Designing a nanobody against Na(+)-translocating NADH-quinone reductase subunit F

How can a binder cover greasy side chains while also satisfying the polar and charged groups among them? This site on Na(+)-translocating NADH-quinone reductase subunit F poses that problem, mixing aromatic, amide and acidic residues across helix and neighbouring strands.

The target sequence is: MEFTEEELHYMAMNFIGEELQKMGFEFLAVNSKLKKHPQFVTYKKNEKNIFVLVQASLPPDDYTRLPAIASKMVAHAREQDARVWFAGVGITHADDLSRKPVKGEAYKLLFNGFNFLS

The starting nanobody is: EVQLVESGGGVVQPGGSLRLSCAASGFSLRFAIMYWYRQAAGIERELIASIMFGDFTEYVKSVKGRFTISRDNSENTMYLQMNSLRAEDTGLYYCAKLVDPAIMLPRSELLGKLYWGQGTLVTVSS

This is the structural model for those sequences.
């Protein structure tokens, strides 16, 4: 009945990918494998490319907390003349945001916008 | 604009097979949560299969093992392979896209939260 780490990751990537597309970004890369970073590399005419980090978190973890690899990713993106955004996604039970989601039951994705790391 | 166009429906004998297609436009199928529903005459639409990013799939008991949902992200098209068809599989088949992936509702409440295609008719008769 519990979601796997891989399933939660794909739920977060699904959500963030749609958000990025709605913002008018094109995708140069999409890395769907768990622990492959960045999850997205985006393109938009006349703007720097963006390395987008996506992380799914479960209660009680703080879904806005920056990932451990954030500073390393900023350094790597600087070498490529690119920016880094972080998208933290909390995934919870729909009825109680402090509960973990359950397969077959309603759930919510919590997202407080992108953090612009560079 | 989100558009979904089903095709591939037709008449088939019991035990036969059909492959349905759902051509999507106005969004990338790659990142969407997608469904197949069917509707027999005089009955509410029923969810039969779902697929999400990473090709994670779910099926209702009545079709599990007989139907396979899949997608081709390069063609922006979702499929439903239907094998071992039965008379009770007769109905209008719809593909659907979750409107807001941030909120997943129980199946009974989901119908009003989907974008719908127009449907393709499947008739299983001897």
């Amino acid at each position: 009945m519990e979601f796997t780490e891989e399933e939660l990751h794909y739920m977060a990537m699904n959500f963030i990918g749609e958000e990025l597309q709605k913002m008018g970004f094109e995708f140069l890369a999409v890395n769907s494998k768990l622990k492959k970073h960045p999850q997205f590399v985006t393109y938009k005419k006349n703007e720097k490319n963006i390395f987008v980090l996506v992380q799914a978190s479960l209660p009680p973890d703080d879904y806005t907390r920056l990932p451990a690899i954030a500073s390393k990713m900023v350094a790597h993106a600087r070498e490529q003349d690119a920016r880094v955004w972080f998208a933290g996604v909390g995934i919870t039970h729909a009825d109680d945001l402090s509960r973990k989601p359950v397969k077959g039951e309603a759930y919510k994705l919590l997202f407080n916008g992108f953090n612009f790391l560079s | 604009e989100v558009q979904l166009v089903e095709s591939g429906g037709g008449v088939v004998q019991p035990g036969g097979s059909l492959r349905l297609s759902c051509a999507a436009s106005g969004f990338s199928l790659r990142f969407a949560i997608m469904y197949w529903y069917r509707q027999a005459a005089g009955i509410e639409r029923e969810l039969i299969a779902s697929i999400m990013f990473g090709d994670f799939t779910e099926y209702v008991k009545s079709v599990k093992g007989r139907f396979t949902i899949s997608r081709d992200n390069s063609e922006n098209t979702m499929y439903l392979q239907m094998n071992s068809l039965r008379a009770e599989d007769t109905g209008l088949y719809y593909c659907a896209k979750l409107v807001d992936p941030a909120i997943m509702l129980p199946r009974s409440e989901l119908l009003g939260k989907l974008y719908w295609g127009q449907g393709t008719l499947v008739t299983v008769s001897s």

All structures and outcomes here are computed predictions, and none has been checked by experiment. Numbering runs sequentially along each chain, not by an antibody scheme. Every replacement is in the binder, and each mutant is compared with the baseline, the best design so far.

Mutant 1. Q: K97 in CDR3 forms a salt bridge with target E18. Is K to S at position 97 harmful or helpful? A: Very harmful, the prediction says, so the baseline stays. The mutant has no reliable bound structure. Serine is short and uncharged, so the likely cost is the lost pairing with the target's carboxylate.

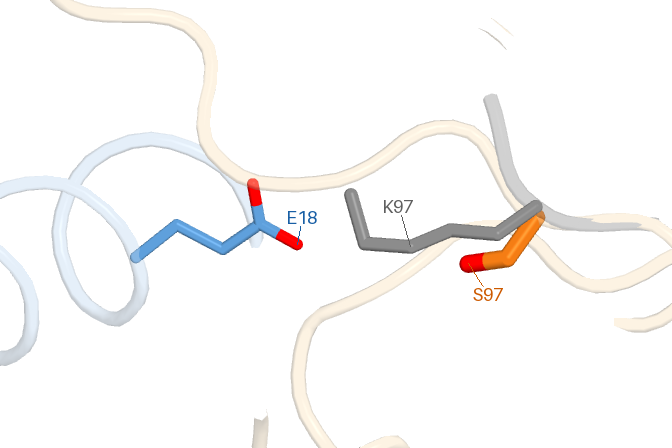
K to S at position 97 near target E18, overlaid on the baseline's pose, with the old side chain gray, the new one orange and the target blue. The close-ups each come from a single predicted structure, whose polar contacts are dashed; the discussion ignores those that don't recur across predictions.

Mutant 2. Q: A32 in CDR1 only grazes target E18. Does A to D at position 32 weaken or strengthen the association? A: It weakens the predicted association and is dropped. The new contacts are uncertain, but a carboxylate so near target E18 could be repelled or crowded.

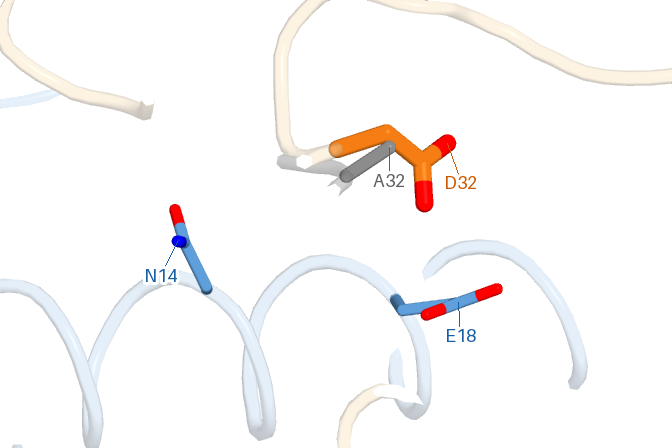
A to D at position 32, with target N14 and E18.

Mutant 3. Q: F53 in CDR2 rests against target Y10, M13, N14, V30 and S32. A102 in CDR3 touches target F15 and shares a backbone hydrogen bond with target L109. Do F to L at position 53 and A to I at position 102 reduce the binder's hold? A: Yes, the predicted hold is reduced, and the baseline stands. No dependable pose emerges. Lost aromatic surface or added bulk could be responsible, and the pair does not separate them.

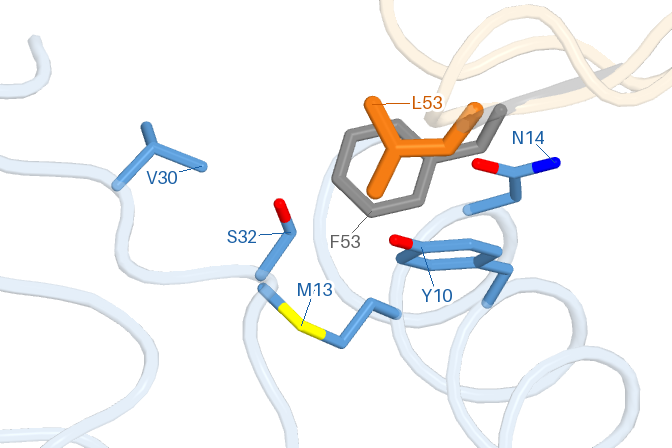
F to L at position 53, with target Y10, M13, N14, V30 and S32.

Mutant 4. Q: Binder A32 and I103 lightly brush target E18 and Y107, respectively. Do A to R at position 32 and I to V at position 103 make a better or a worse binder? A: A worse one, as computed, so neither is kept. The mutant cannot be placed with confidence. Arginine could in principle pair with target E18 but may be too large here, and the valine may also contribute.

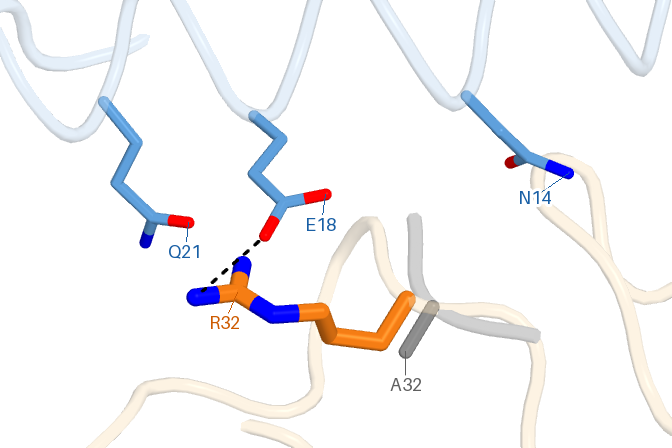
A to R at position 32, with target N14, E18 and Q21.

Mutant 5. Q: Binder F53 covers the patch around target M13, while binder F56 lies against target E6, E7 and Y10. Is F to L at position 53, with F to V at position 56, harmful or helpful? A: Helpful, by prediction, and this becomes the baseline. L53 touches target M13 and makes a backbone hydrogen bond to target N14, while V56 keeps only target Y10. Binder S28 gains contact with target Q21, and binder M52 with target Y10. Smaller side chains may let the loops settle differently, though neither replacement earns the credit alone.

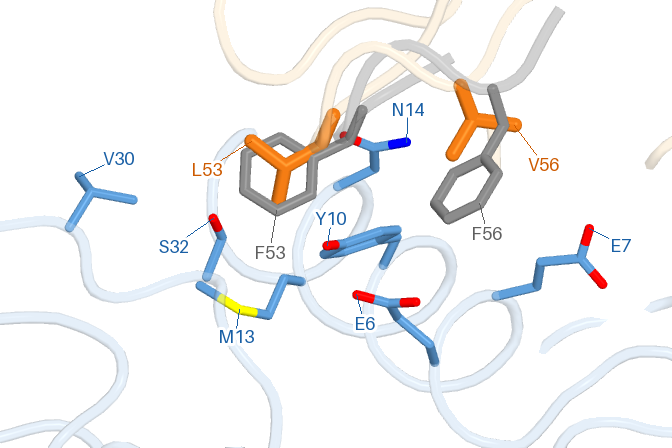
F to L at position 53 and F to V at position 56, with target residues including E6, E7, Y10, M13 and N14.

Mutant 6. Q: Binder L53 meets target M13 and N14, and binder A102 meets target F15 and L109. Do L to T at position 53 and A to I at position 102 weaken or strengthen the association? A: They greatly weaken it in the model and are discarded. No trustworthy pose remains. Both new side chains branch close to the backbone and may fit awkwardly, and threonine offers less greasy surface than leucine.

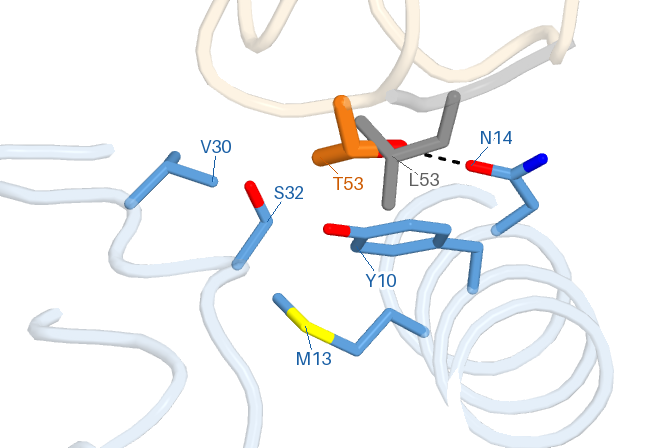
L to T at position 53, with target Y10, M13, N14, V30 and S32.

Mutant 7. Q: Binder K97 pairs with target E18, while binder M104 lies against target Y107, their backbones hydrogen bonded. Do K to Y at position 97 and M to I at position 104 reduce the hold? A: Yes, the predicted hold falls sharply, so the baseline stays. The bound arrangement is unresolved. Losing the salt bridge is a plausible cause, as in mutant 1, but the isoleucine's share is unknown.

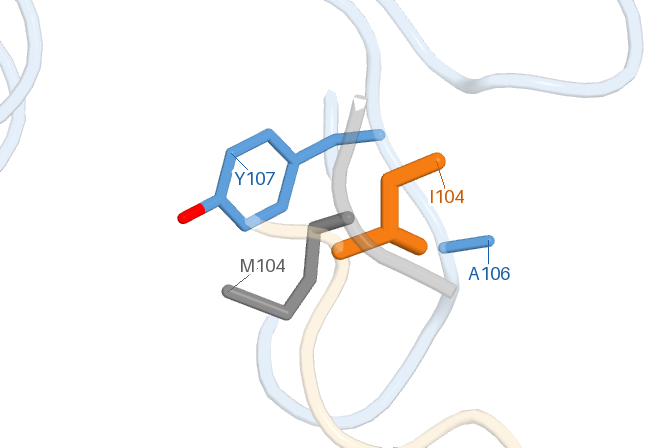
M to I at position 104, overlaid on the baseline's pose, with target A106 and Y107.

Mutant 8. Q: Binder A102 sits against target F15 and bonds to the backbone of target L109. Does A to G at position 102 make a better or a worse binder? A: A worse one is predicted, so alanine stays. Glycine keeps the hydrogen bond but loses the contact with target F15. The methyl group probably supplies useful packing and may also steady the loop.

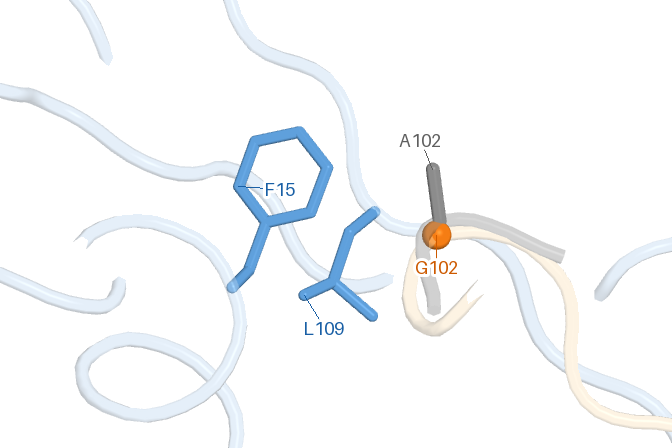
A to G at position 102, with target F15 and L109.

Mutant 9. Q: F31 in CDR1 nestles among target G17, E18, F27, V30 and F40, while L105 in CDR3 skims target A106. Is F to V at position 31, with L to H at position 105, harmful or helpful? A: Very harmful, as modelled, and both are dropped. There is no reliable pose to inspect. Valine is probably too short to reach the target's aromatic rings, although histidine may add to the loss.

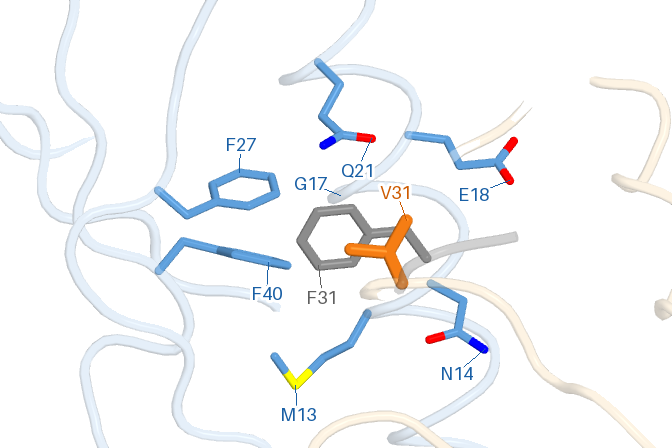
F to V at position 31, with target residues including G17, E18, F27 and F40.

Mutant 10. Q: G54 in CDR2 scarcely reaches target Y10. Does G to Y at position 54 weaken or strengthen the association? A: It weakens the computed association severely, and the baseline is unchanged. The new contacts cannot be assigned, but a large ring may simply lack room here.

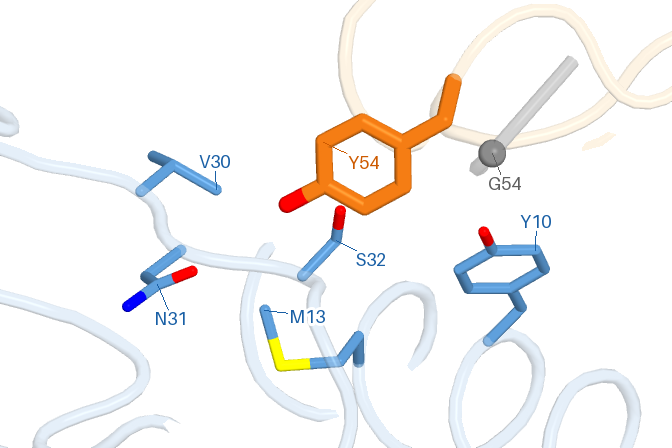
G to Y at position 54, with target Y10, M13, V30, N31 and S32.

Mutant 11. Q: Binder L105 makes only glancing contact with target A106. Does L to P at position 105 reduce the hold? A: No, the predicted hold becomes much firmer, giving a new baseline. Proline touches target A106 just as lightly, and binder S28 loses its packing against target Q21, so contacts do not explain the gain. Proline restricts the backbone and may hold CDR3 in a shape suited to binding.

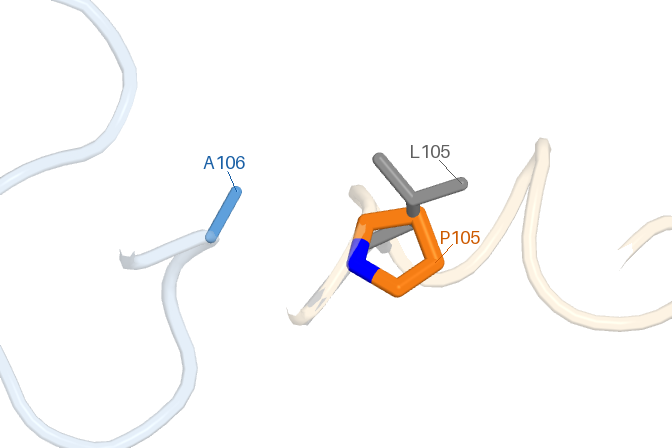
L to P at position 105, with target A106.

Mutant 12. Q: Binder L53 touches target M13 and N14, with a backbone hydrogen bond to the latter, and binder G54 grazes target Y10. Do L to F at position 53 and G to P at position 54 make a better or a worse binder? A: A better one, as computed, and both enter the baseline. The restored F53 lacks that hydrogen bond but spreads over target Y10, M13, N14, V30 and S32, while P54 leans on target Y10. Broader coverage and a stiffer loop may both help, though their effects are not separated.

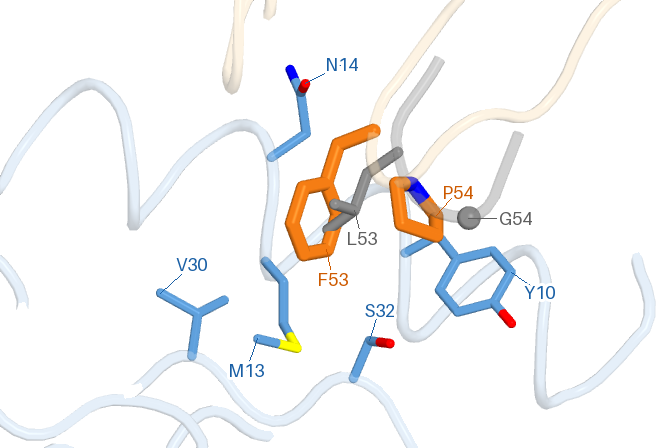
L to F at position 53 and G to P at position 54, with target Y10, M13, N14, V30 and S32.

Mutant 13. Q: Binder F31 contacts target G17, E18, Q21, F27, V30 and F40, with a backbone hydrogen bond to target N14. Is F to E at position 31 harmful or helpful? A: Very harmful, by prediction, so phenylalanine stays. E31 keeps the backbone bond, touches target N14 and G17, and hydrogen bonds to target Q21, which also gains a backbone hydrogen bond with binder S28. These polar links apparently cannot replace hydrophobic contact with target F27, V30 and F40.

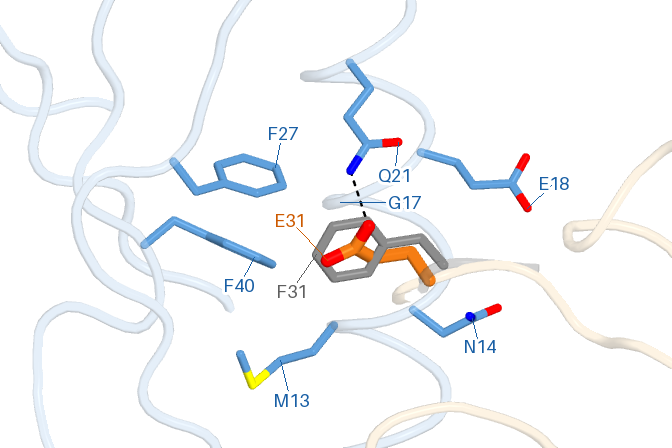
F to E at position 31, with target residues including N14, G17, Q21, F27 and F40.

Mutant 14. Q: Binder R30 rests on target V30, and binder F31 fills the hollow by target F27 and F40. Do R to S at position 30 and F to L at position 31 weaken or strengthen the association? A: They weaken it in the model and are not kept. S30 finds no lasting partner. L31 retains target G17, F27, F40 and the bond to N14, but loses target E18, Q21 and V30. Binder P101 gains contact with target F15. Leucine probably fills the hollow less completely, though serine may share the blame.

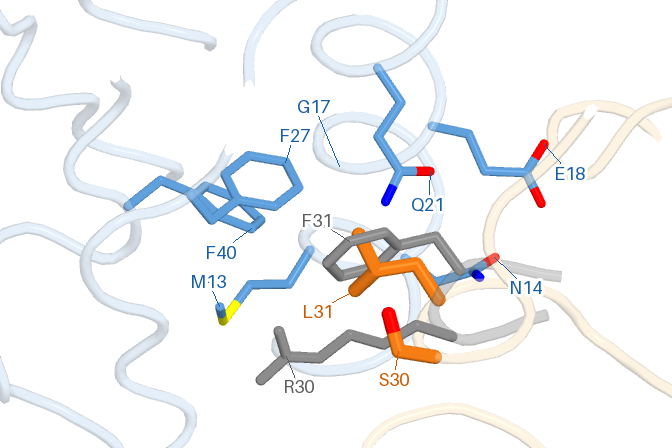
R to S at position 30 and F to L at position 31, with target residues including N14, G17, F27 and F40.

Mutant 15. Q: Binder S28 hydrogen bonds to target Q21, and binder A102 meets target F15 and L109. Do S to T at position 28 and A to E at position 102 reduce the hold? A: Yes, the expected hold is reduced, and the baseline stands. T28 touches target Q21 without the hydrogen bond, while E102 keeps both of alanine's interactions. The cost may lie in that lost bond or in placing a charge beside a greasy ring.

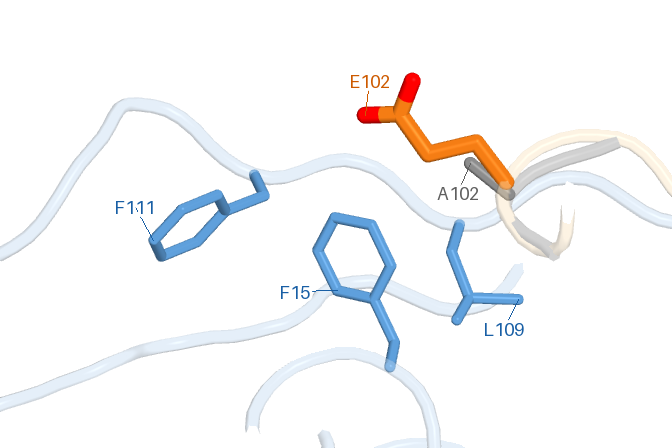
A to E at position 102, with target F15, L109 and F111.

Mutant 16. Q: Binder F31 reaches from the target helix to F27, V30 and F40 on its strands, and binder A32 brushes target N14. Do F to I at position 31 and A to S at position 32 make a better or a worse binder? A: A worse one is predicted, so both are dropped. I31 keeps only target G17, E18 and the bond to N14, and the new serine skims target N14 and E18. Binder P101 gains target F15, but binder S28 loses its bond to target Q21 and binder F53 its contact with target N14. Isoleucine's shorter reach is a likely cause, though it is not isolated.

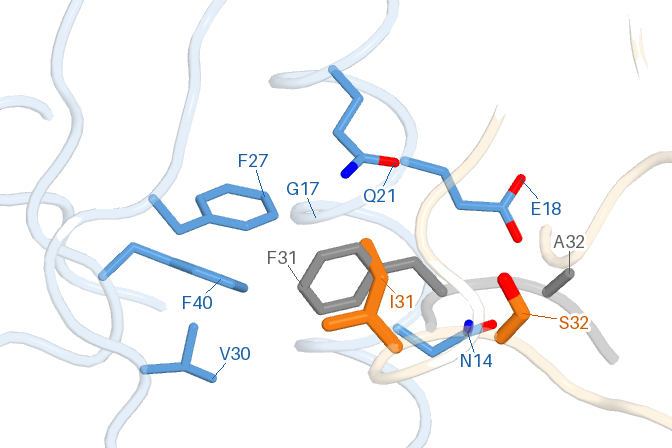
F to I at position 31 and A to S at position 32, with target residues including N14, G17, E18, F27 and F40.

Mutant 17. Q: Binder R30 lies against target V30. Is R to N at position 30 harmful or helpful? A: Neither, apparently: predicted binding is about the same, and the baseline stays. Asparagine leaves target V30 and only grazes target N14, which suggests that the arginine contact contributes little.

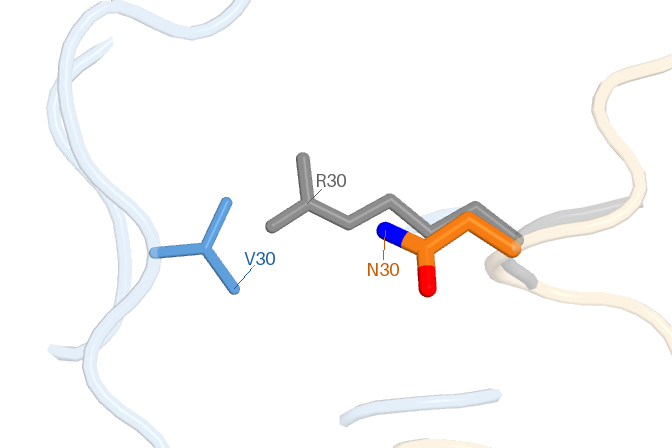
R to N at position 30, with target V30.

The best design overall is mutant 12, which has a confidently modelled interface and is predicted to bind far better than the start. It carries G to P at position 54, F to V at position 56 and L to P at position 105.

Its sequence is: EVQLVESGGGVVQPGGSLRLSCAASGFSLRFAIMYWYRQAAGIERELIASIMFPDVTEYVKSVKGRFTISRDNSENTMYLQMNSLRAEDTGLYYCAKLVDPAIMPPRSELLGKLYWGQGTLVTVSS

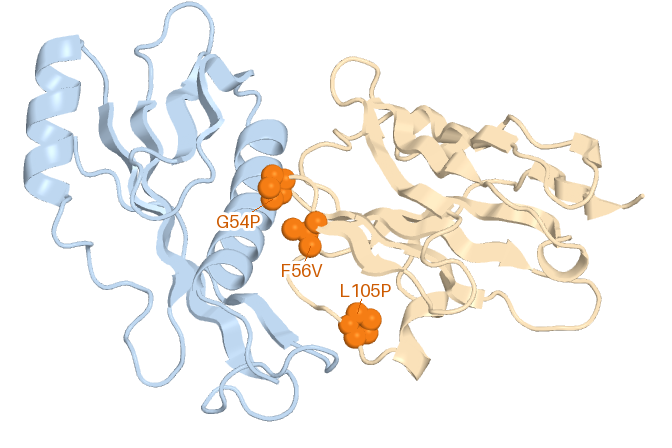
The whole final complex, with the target pale blue, the binder pale orange and side chains that differ from the start as orange spheres.

What does this target want from a binder? The predictions favor hydrophobic anchors supported by a charge pair. Binder position 31 prefers phenylalanine, whose ring reaches target F27, V30 and F40, and position 97 prefers lysine opposite target E18. In CDR2, the favored combination is phenylalanine at 53 with compact proline and valine at 54 and 56, all against target Y10, although leucine at 53 also appears in an improved mutant. In CDR3, the predictions favor a small alanine at 102 against target F15, backbone hydrogen bonds from positions 102 and 104 to target L109 and Y107, and proline at 105, probably for loop shape. Binder position 30 tolerates asparagine.

The predictions argue against removing the positive charge at binder position 97, stripping the methyl group from 102, putting an acid at 31 or 32, or placing a bulky tyrosine at 54. Smaller aliphatic residues at 31, other replacements at 32 and larger side chains at 102 also look unfavorable, though that evidence comes only from paired replacements.